A tryptophan lies at the heart of this binding site, on a MATH domain-containing protein from Brassicaceae. The binder was a nanobody, numbered here sequentially along its chain. All complexes were modeled, so the structures and binding outcomes are predictions, not measurements.

Target sequence: MVLKVYPNGDGVGVGNSLSLYLLSESNEKDYVRAKLRVLNQVPSNNVEKQVEGWPNAAENGWGFEKFIPLADLKDASKGFVVEDLLEVEVEIIAFSKTDSF

Starting nanobody: EVQLVESGGGLVQPGGSLRLSCAASGRISIILDVGWFRQAPGQEREFVALITWLGGSTDYSDSAKGRFTISRDNAKNTVYLQMNSLKPEDTGVYFCAAQLRRDRGHLYWGQGTQVTVSS

Here is the predicted structure of the unmutated complex.
Amino acid sequence: MVLKVYPNGDGVGVGNSLSLYLLSESNEKDYVRAKLRVLNQVPSNNVEKQVEGWPNAAENGWGFEKFIPLADLKDASKGFVVEDLLEVEVEIIAFSKTDSF
Amino acid sequence: EVQLVESGGGLVQPGGSLRLSCAASGRISIILDVGWFRQAPGQEREFVALITWLGGSTDYSDSAKGRFTISRDNAKNTVYLQMNSLKPEDTGVYFCAAQLRRDRGHLYWGQGTQVTVSS
Repeated sequence: MVLKVYPNGDGVGVGNSLSLYLLSESNEKDYVRAKLRVLNQVPSNNVEKQVEGWPNAAENGWGFEKFIPLADLKDASKGFVVEDLLEVEVEIIAFSKTDSF
Repeated sequence: EVQLVESGGGLVQPGGSLRLSCAASGRISIILDVGWFRQAPGQEREFVALITWLGGSTDYSDSAKGRFTISRDNAKNTVYLQMNSLKPEDTGVYFCAAQLRRDRGHLYWGQGTQVTVSS
């Protein structure tokens, strides 16, 4: 599992929002429940959205074209970008493999 | 757009069996996968079983393997969960959920059906 970030947006998010996706590297349909985050200096202000389903490499693109508005990222008083750094995070809440080895 | 309706829940003794149904309606042509989940009071919902809509490939959680069978009746657009050798720890609300060709990362849920396993 890897995160893919479009800092200037993807699809309907282009020019308006950061896009954020979770990509599977597996050919198996594993069950996943995960939280995607854009981190804030104050953790209670993190922007967090959940994805849930059975991603696999053939049917990728799990996430949000409009995760967080670019206007919020550009506003230094909002606390997301610090010293030109933006942090993103994934938390796996539940995971179930289809085949064991 | 896609509606799912569960049925078949009830009260059963340990060691008994139930068959749950998940009837799909609406834009069923955009369904990729259907899964069963369950949730005990005060707990997170957990994955039970998956069937792919077109290919009919199945997969199971460890707790369901060997006791539960997921299947589909294409003529009725209905997914079944056959539950055998039921135990008290199988008690909970059972939900079906669909993964669609669009809105990936979002499941579309039915209302749930209660399963109670007790002596």

At the start, that tryptophan, target W54, was surrounded by binder D33, F37, F47, L50, Q99 and L107. Binder D33 and E44 formed salt bridges with target K29 and R33, respectively. The binder's CDR3 loop lay along target E52, W62 and F64, while CDR2 reached target T98. Each round made substitutions in the working design, the best nanobody so far, and was judged against it.

## Round 1: CDR1 and CDR3

L32E+R104K was predicted to boost binding and became the working design. In CDR1, leucine had only grazed target E59, whereas glutamate formed a salt bridge with target K29. In CDR3, lysine kept arginine's packing on target E59 and W62, gave up a hydrogen bond to the N60 backbone, and gained a salt bridge with E59 and a backbone hydrogen bond with G63. Either new charge pair may have helped.

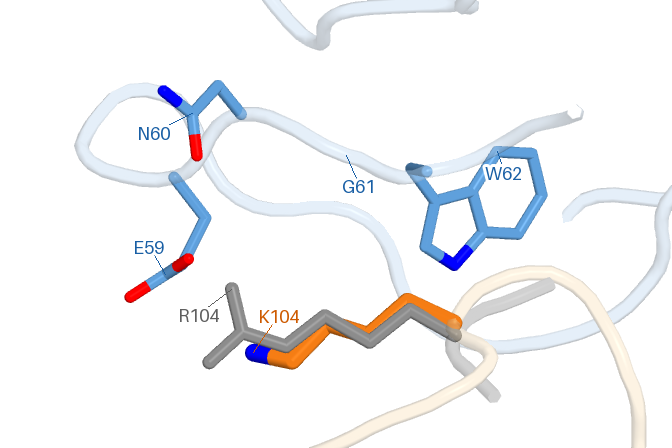
R104K near target E59, N60, G61 and W62, with the old side chain gray, the new one orange and target residues blue. The close-ups each come from a single predicted structure, whose polar contacts are dashed; some don't hold up in repeat predictions, and the text doesn't count them.

## Round 2: CDR2 and CDR3

D59H+Q99K+K104N+H106Y was predicted to diminish binding sharply. No reliable pose emerged, so the new contacts are unknown. The old residues had held target T98 and S100 (binder D59), W54 and W62 (Q99), E59 (K104) and F64 (H106). Disturbing so much at once may have been too costly.

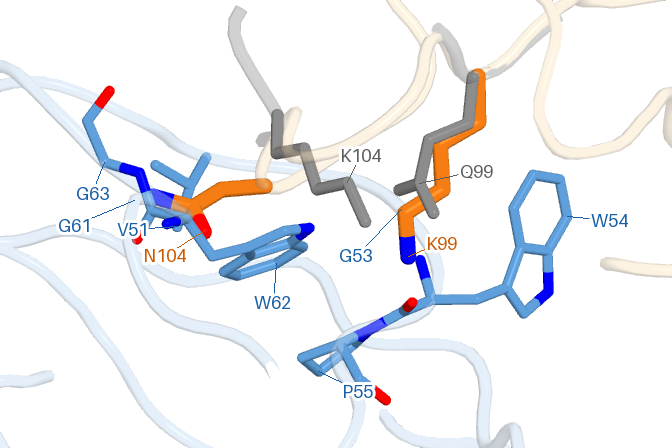
K104N and Q99K overlaid on the earlier pose, near target G53, W54, W62 and G63.

## Round 3: Positions 50 and 99

The model predicted that L50F+Q99M would diminish binding. Phenylalanine packed on target K29 and W54, as leucine had. Methionine lay against target G53, W54 and W62 but could not reproduce glutamine's hydrogen bonds to W62 and the W54 backbone. Binder Y60 also lost a backbone hydrogen bond with target D99. Larger or less polar side chains may have fitted poorly here.

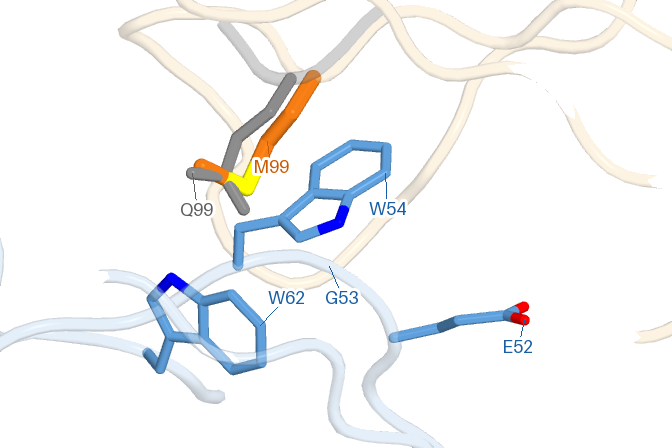
Q99M beside target E52, G53, W54 and W62.

## Round 4: Positions 58, 59 and 105

T58V+D59R+G105S was predicted to boost binding, and all three were carried forward. Aspartate at binder 59 had packed on target T98 and hydrogen-bonded to S100. Arginine instead formed a salt bridge with target E28, hydrogen-bonded to T98 and the E28 backbone, and packed on D99. A long, positive side chain plausibly suited these acidic loops. Binder S105 kept glycine's backbone hydrogen bond with target E52 and added packing on F64, while position 58 remained peripheral.

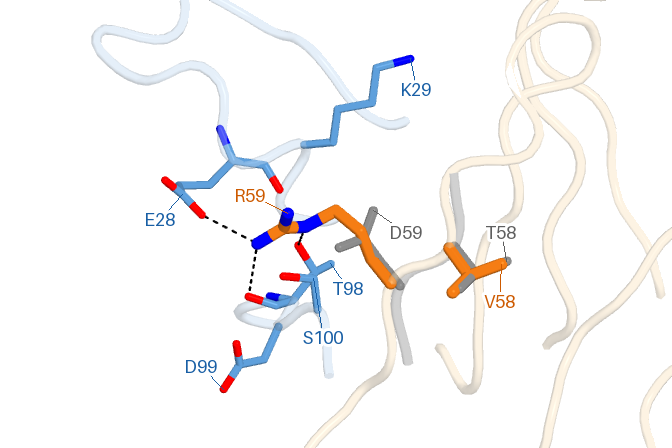
D59R and T58V with target E28, K29, T98, D99 and S100.

## Round 5: Lysine and arginine

Exchanging basic residues in R59K+K104R was predicted to diminish binding. Binder K59 retained the salt bridge with target E28 but lost arginine's hydrogen bonds and its packing on E28 and D99. Binder R104 kept the contacts with target W62 and packed on E59. The losses at binder 59 suggest that charge alone could not replace arginine's broad, hydrogen-bonding tip.

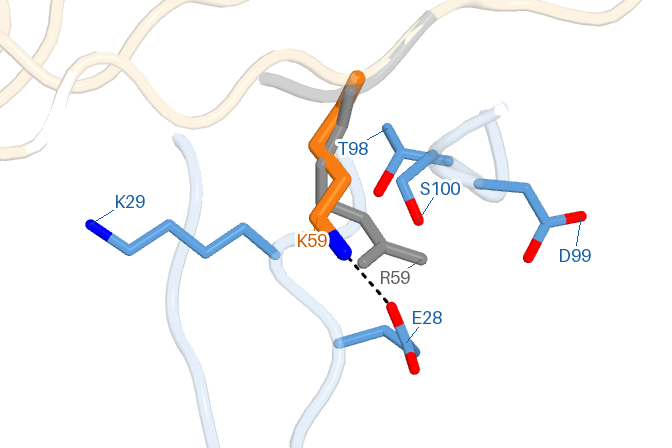
R59K with target E28, K29, T98, D99 and S100.

## Round 6: Positions 59 and 107

R59N+L107I was predicted to diminish binding greatly, and the complex could not be modeled with confidence. Asparagine lacks the reach and charge that binder R59 had used at target E28. Isoleucine branches closer to the backbone than leucine, which may have spoiled the fit against target E52, G53 and W54.

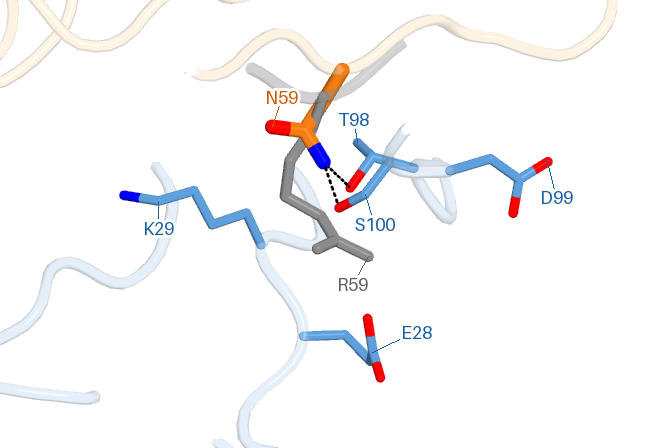
R59N near target E28, K29, T98, D99 and S100.

## Round 7: Shorter side chains

With R59D+Q99G+K104T+S105G, the prediction was for severely diminished binding, without a dependable pose. Binder 59 and 105 reverted to their starting residues, undoing the substitutions that had reached target E28 and F64. Glycine at binder 99 left no side chain for target W54, and threonine at 104 offered less reach toward W62. These losses may have compounded.

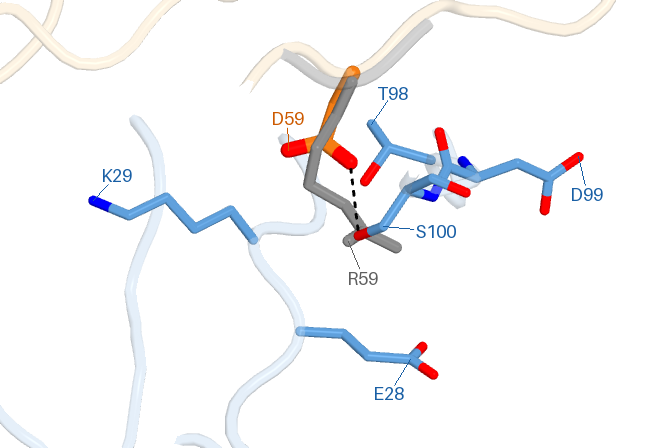
R59D near target E28, K29, T98, D99 and S100.

## Round 8: Larger side chains

L50M+A97Y+K104H+S105R was predicted to diminish binding markedly. Its placement was too uncertain to read contacts from. Binder A97 had sat at the edge of target W54 and S105 against F64, so tyrosine and arginine may have crowded them. The packing of binder L50 on target W54, and of K104 on W62, was also at stake.

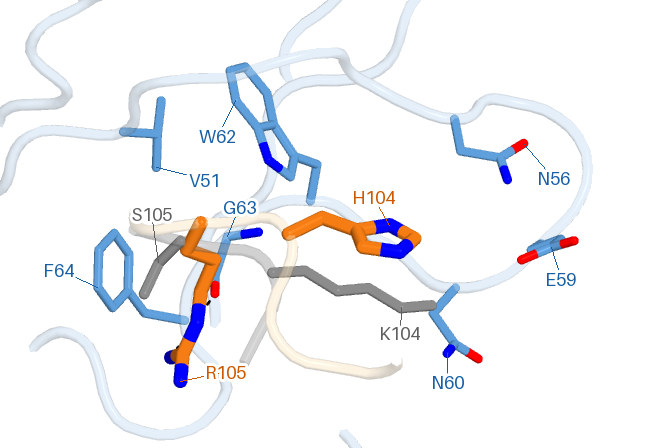
S105R and K104H near target E59, N60, W62, G63 and F64.

## Round 9: Positions 33, 50, 105 and 107

D33N+L50A+S105A+L107S was predicted to diminish binding. The pose shifted, and neutral binder N33 lost aspartate's salt bridge with target K29. Binder A50 only brushed target W54, A105 made no lasting contact, and S107 traded leucine's packing for a hydrogen bond to target E52. Stripping hydrophobic cover from the tryptophan probably contributed.

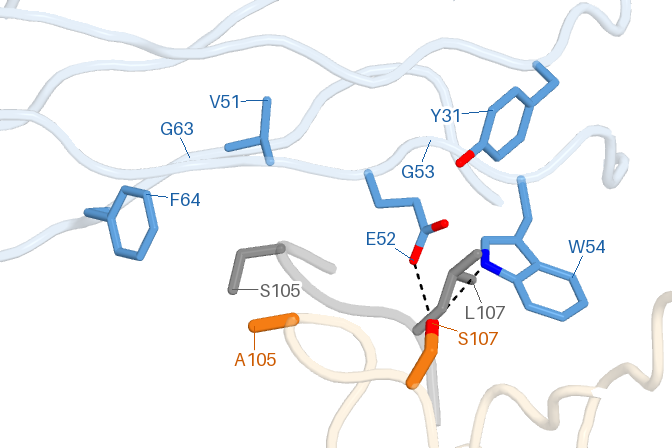
L107S and S105A with target Y31, E52, G53, W54 and F64.

## Round 10: Outer loop positions

L54S+G55S+R102E+D103E was predicted to boost binding and became the working design. None of these CDR2 and CDR3 positions held a steady target contact before or after. Elsewhere, binder T52 gained a hydrogen bond to target K29, and binder K104 regained its backbone bond with target G63, lost in round 4. Any benefit was presumably indirect, perhaps through loop shape or overall charge.

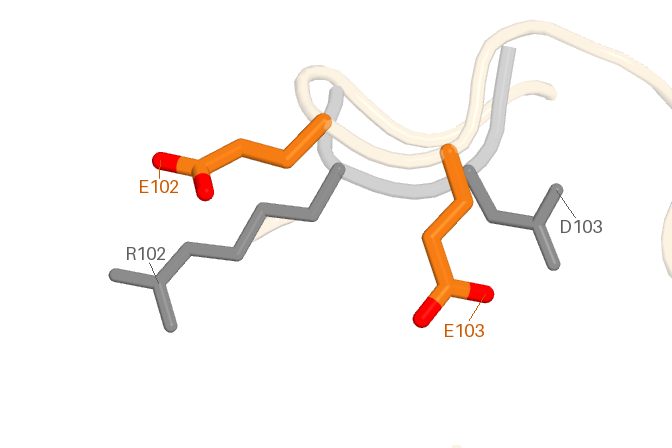
D103E and R102E, with no target residue close enough to be drawn.

## Round 11: Positions 28 and 57

Modeling indicated that I28T+S57R would diminish binding. Binder 28 stayed clear of the target, and R57 only skimmed target S100, which serine had not steadily touched. Meanwhile, binder R59 lost its hydrogen bonds to target T98, and binder T52 its bond to K29. A second arginine in CDR2 may have unsettled its neighbors.

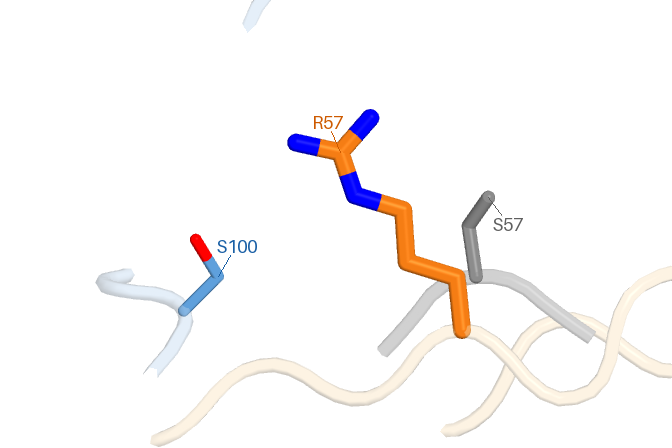
S57R beside target S100.

## Round 12: Positions 34, 59 and 106

V34L+R59W+H106F was predicted to diminish binding. Binder W59 packed broadly on target E28, K29 and T98 through S100, but made none of arginine's hydrogen bonds. Binder 34 lost a faint contact with target W54, and 106 remained marginal at target E52. Aromatic bulk seemed a poor replacement for polar pairing on these loops.

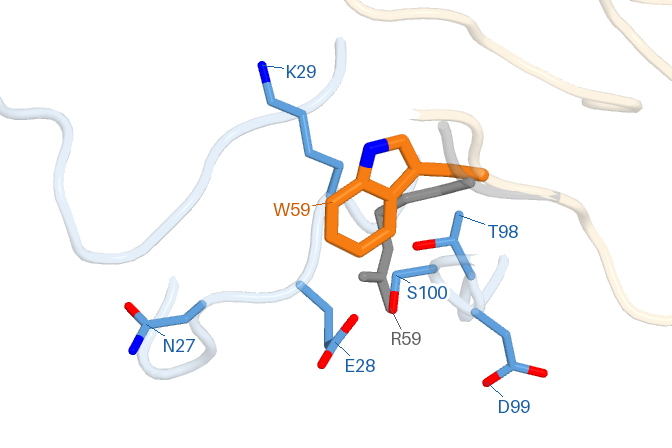
W59, from R59W, with target N27, E28, K29, T98, D99 and S100.

## Round 13: Positions 59, 97 and 107

For R59N+A97T+L107F, binding was predicted to diminish steeply, and no trustworthy pose was found. Arginine's grip on target E28 and T98 was again removed, while binder 97 and 107 both grew beside target W54. As in round 6, positions 59 and 107 changed together, so their effects could not be separated.

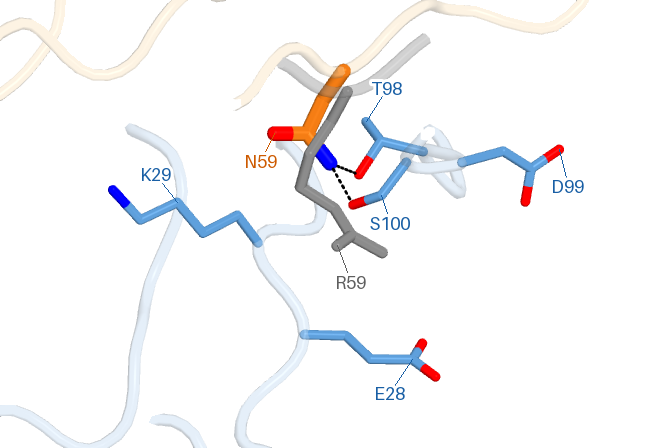
R59N beside target E28, K29, T98, D99 and S100.

## Round 14: All three loops

D33W+L50N+R59G+L107I was predicted to diminish binding substantially. Binder W33 and N50 still touched target W54 but let go of K29, whose salt bridges with the binder disappeared. Binder G59 scarcely reached target T98, and I107 kept only target E52 from leucine's contacts. New hydrogen bonds from CDR2 to the backbone of target F101 apparently did not compensate.

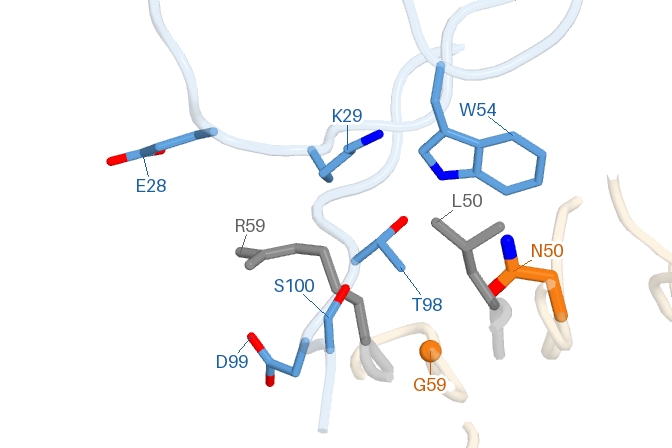
R59G and L50N with target E28, K29, W54, T98, D99 and S100.

## Round 15: Positions 33, 50 and 107

D33Q+L50Q+L107P was predicted to diminish binding. In a shifted pose, binder Q33 hydrogen-bonded to target N56, and Q50 to W54 in place of leucine's packing. Proline kept the contacts of binder L107 and added target Y31. However, the salt bridges to target K29 and R33 were lost, suggesting that new neutral contacts could not replace them.

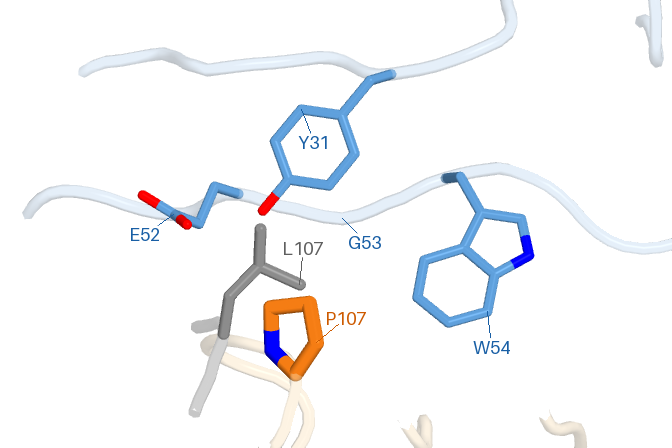
L107P against target Y31, E52, G53 and W54.

## Round 16: CDR1

I28T+V34S was predicted to leave binding about the same, and was not adopted. Binder 28 remained away from the target, while S34, like valine, only grazed target W54. Both positions seemed tolerant of small polar residues.

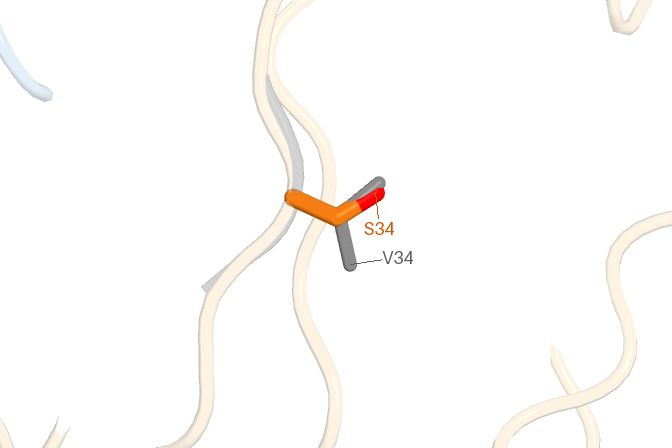
V34S, with no target residue near enough to be drawn.

## Round 17: CDR1 and position 99

I28T+I30S+V34S+Q99N was predicted to boost binding and was adopted. Binder 28 and 30 had no steady target contact, and 34 stayed marginal. The shorter N99 gave up glutamine's packing and hydrogen bond at target W54 and packed on W62 instead. Since I28T+V34S alone had been neutral, the gain probably involved I30S, Q99N or both, though the contacts did not clearly explain it.

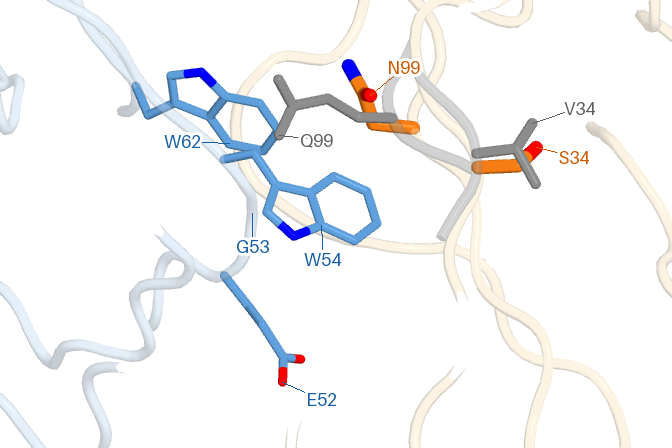
Q99N and V34S with target E52, G53, W54 and W62.

## What the target asks of a binder

The round 17 design was the best overall, with a confidently modeled interface and far stronger predicted binding than the start. It carried the substitutions from rounds 1, 4, 10 and 17.

Final nanobody: EVQLVESGGGLVQPGGSLRLSCAASGRTSSIEDSGWFRQAPGQEREFVALITWSSGSVRYSDSAKGRFTISRDNAKNTVYLQMNSLKPEDTGVYFCAANLREEKSHLYWGQGTQVTVSS

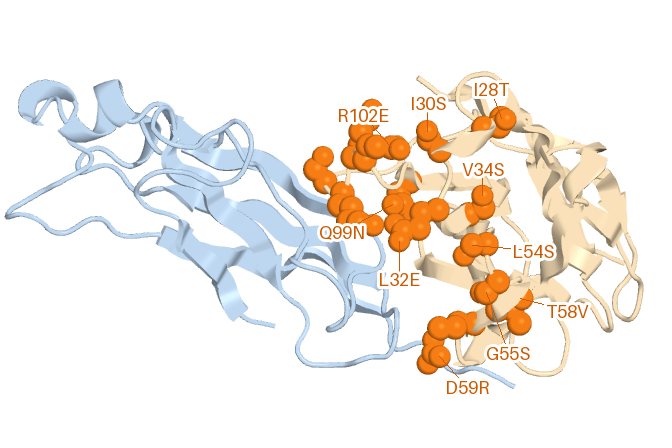
The final complex, with the target pale blue, the binder pale orange and side chains that differ from the start as orange spheres.

The predictions favored hydrophobic cover for target W54, supplied by binder F37, F47, L50 and L107, with the phenylalanines also resting on target Y31. Around this core they favored complementary charges: binder D33 for target K29, E44 for R33, K104 for E59, and R59 for E28, with hydrogen bonds to T98 as well. Compact polar residues fitted at binder 99, against target W62, and at 105, against target E52 and F64.

The changes to avoid were those that repeatedly accompanied weaker predicted binding: replacing binder R59, removing the charge of D33, exchanging L50 or L107, and enlarging A97. Because substitutions always came in groups, these preferences remain inferences about each position.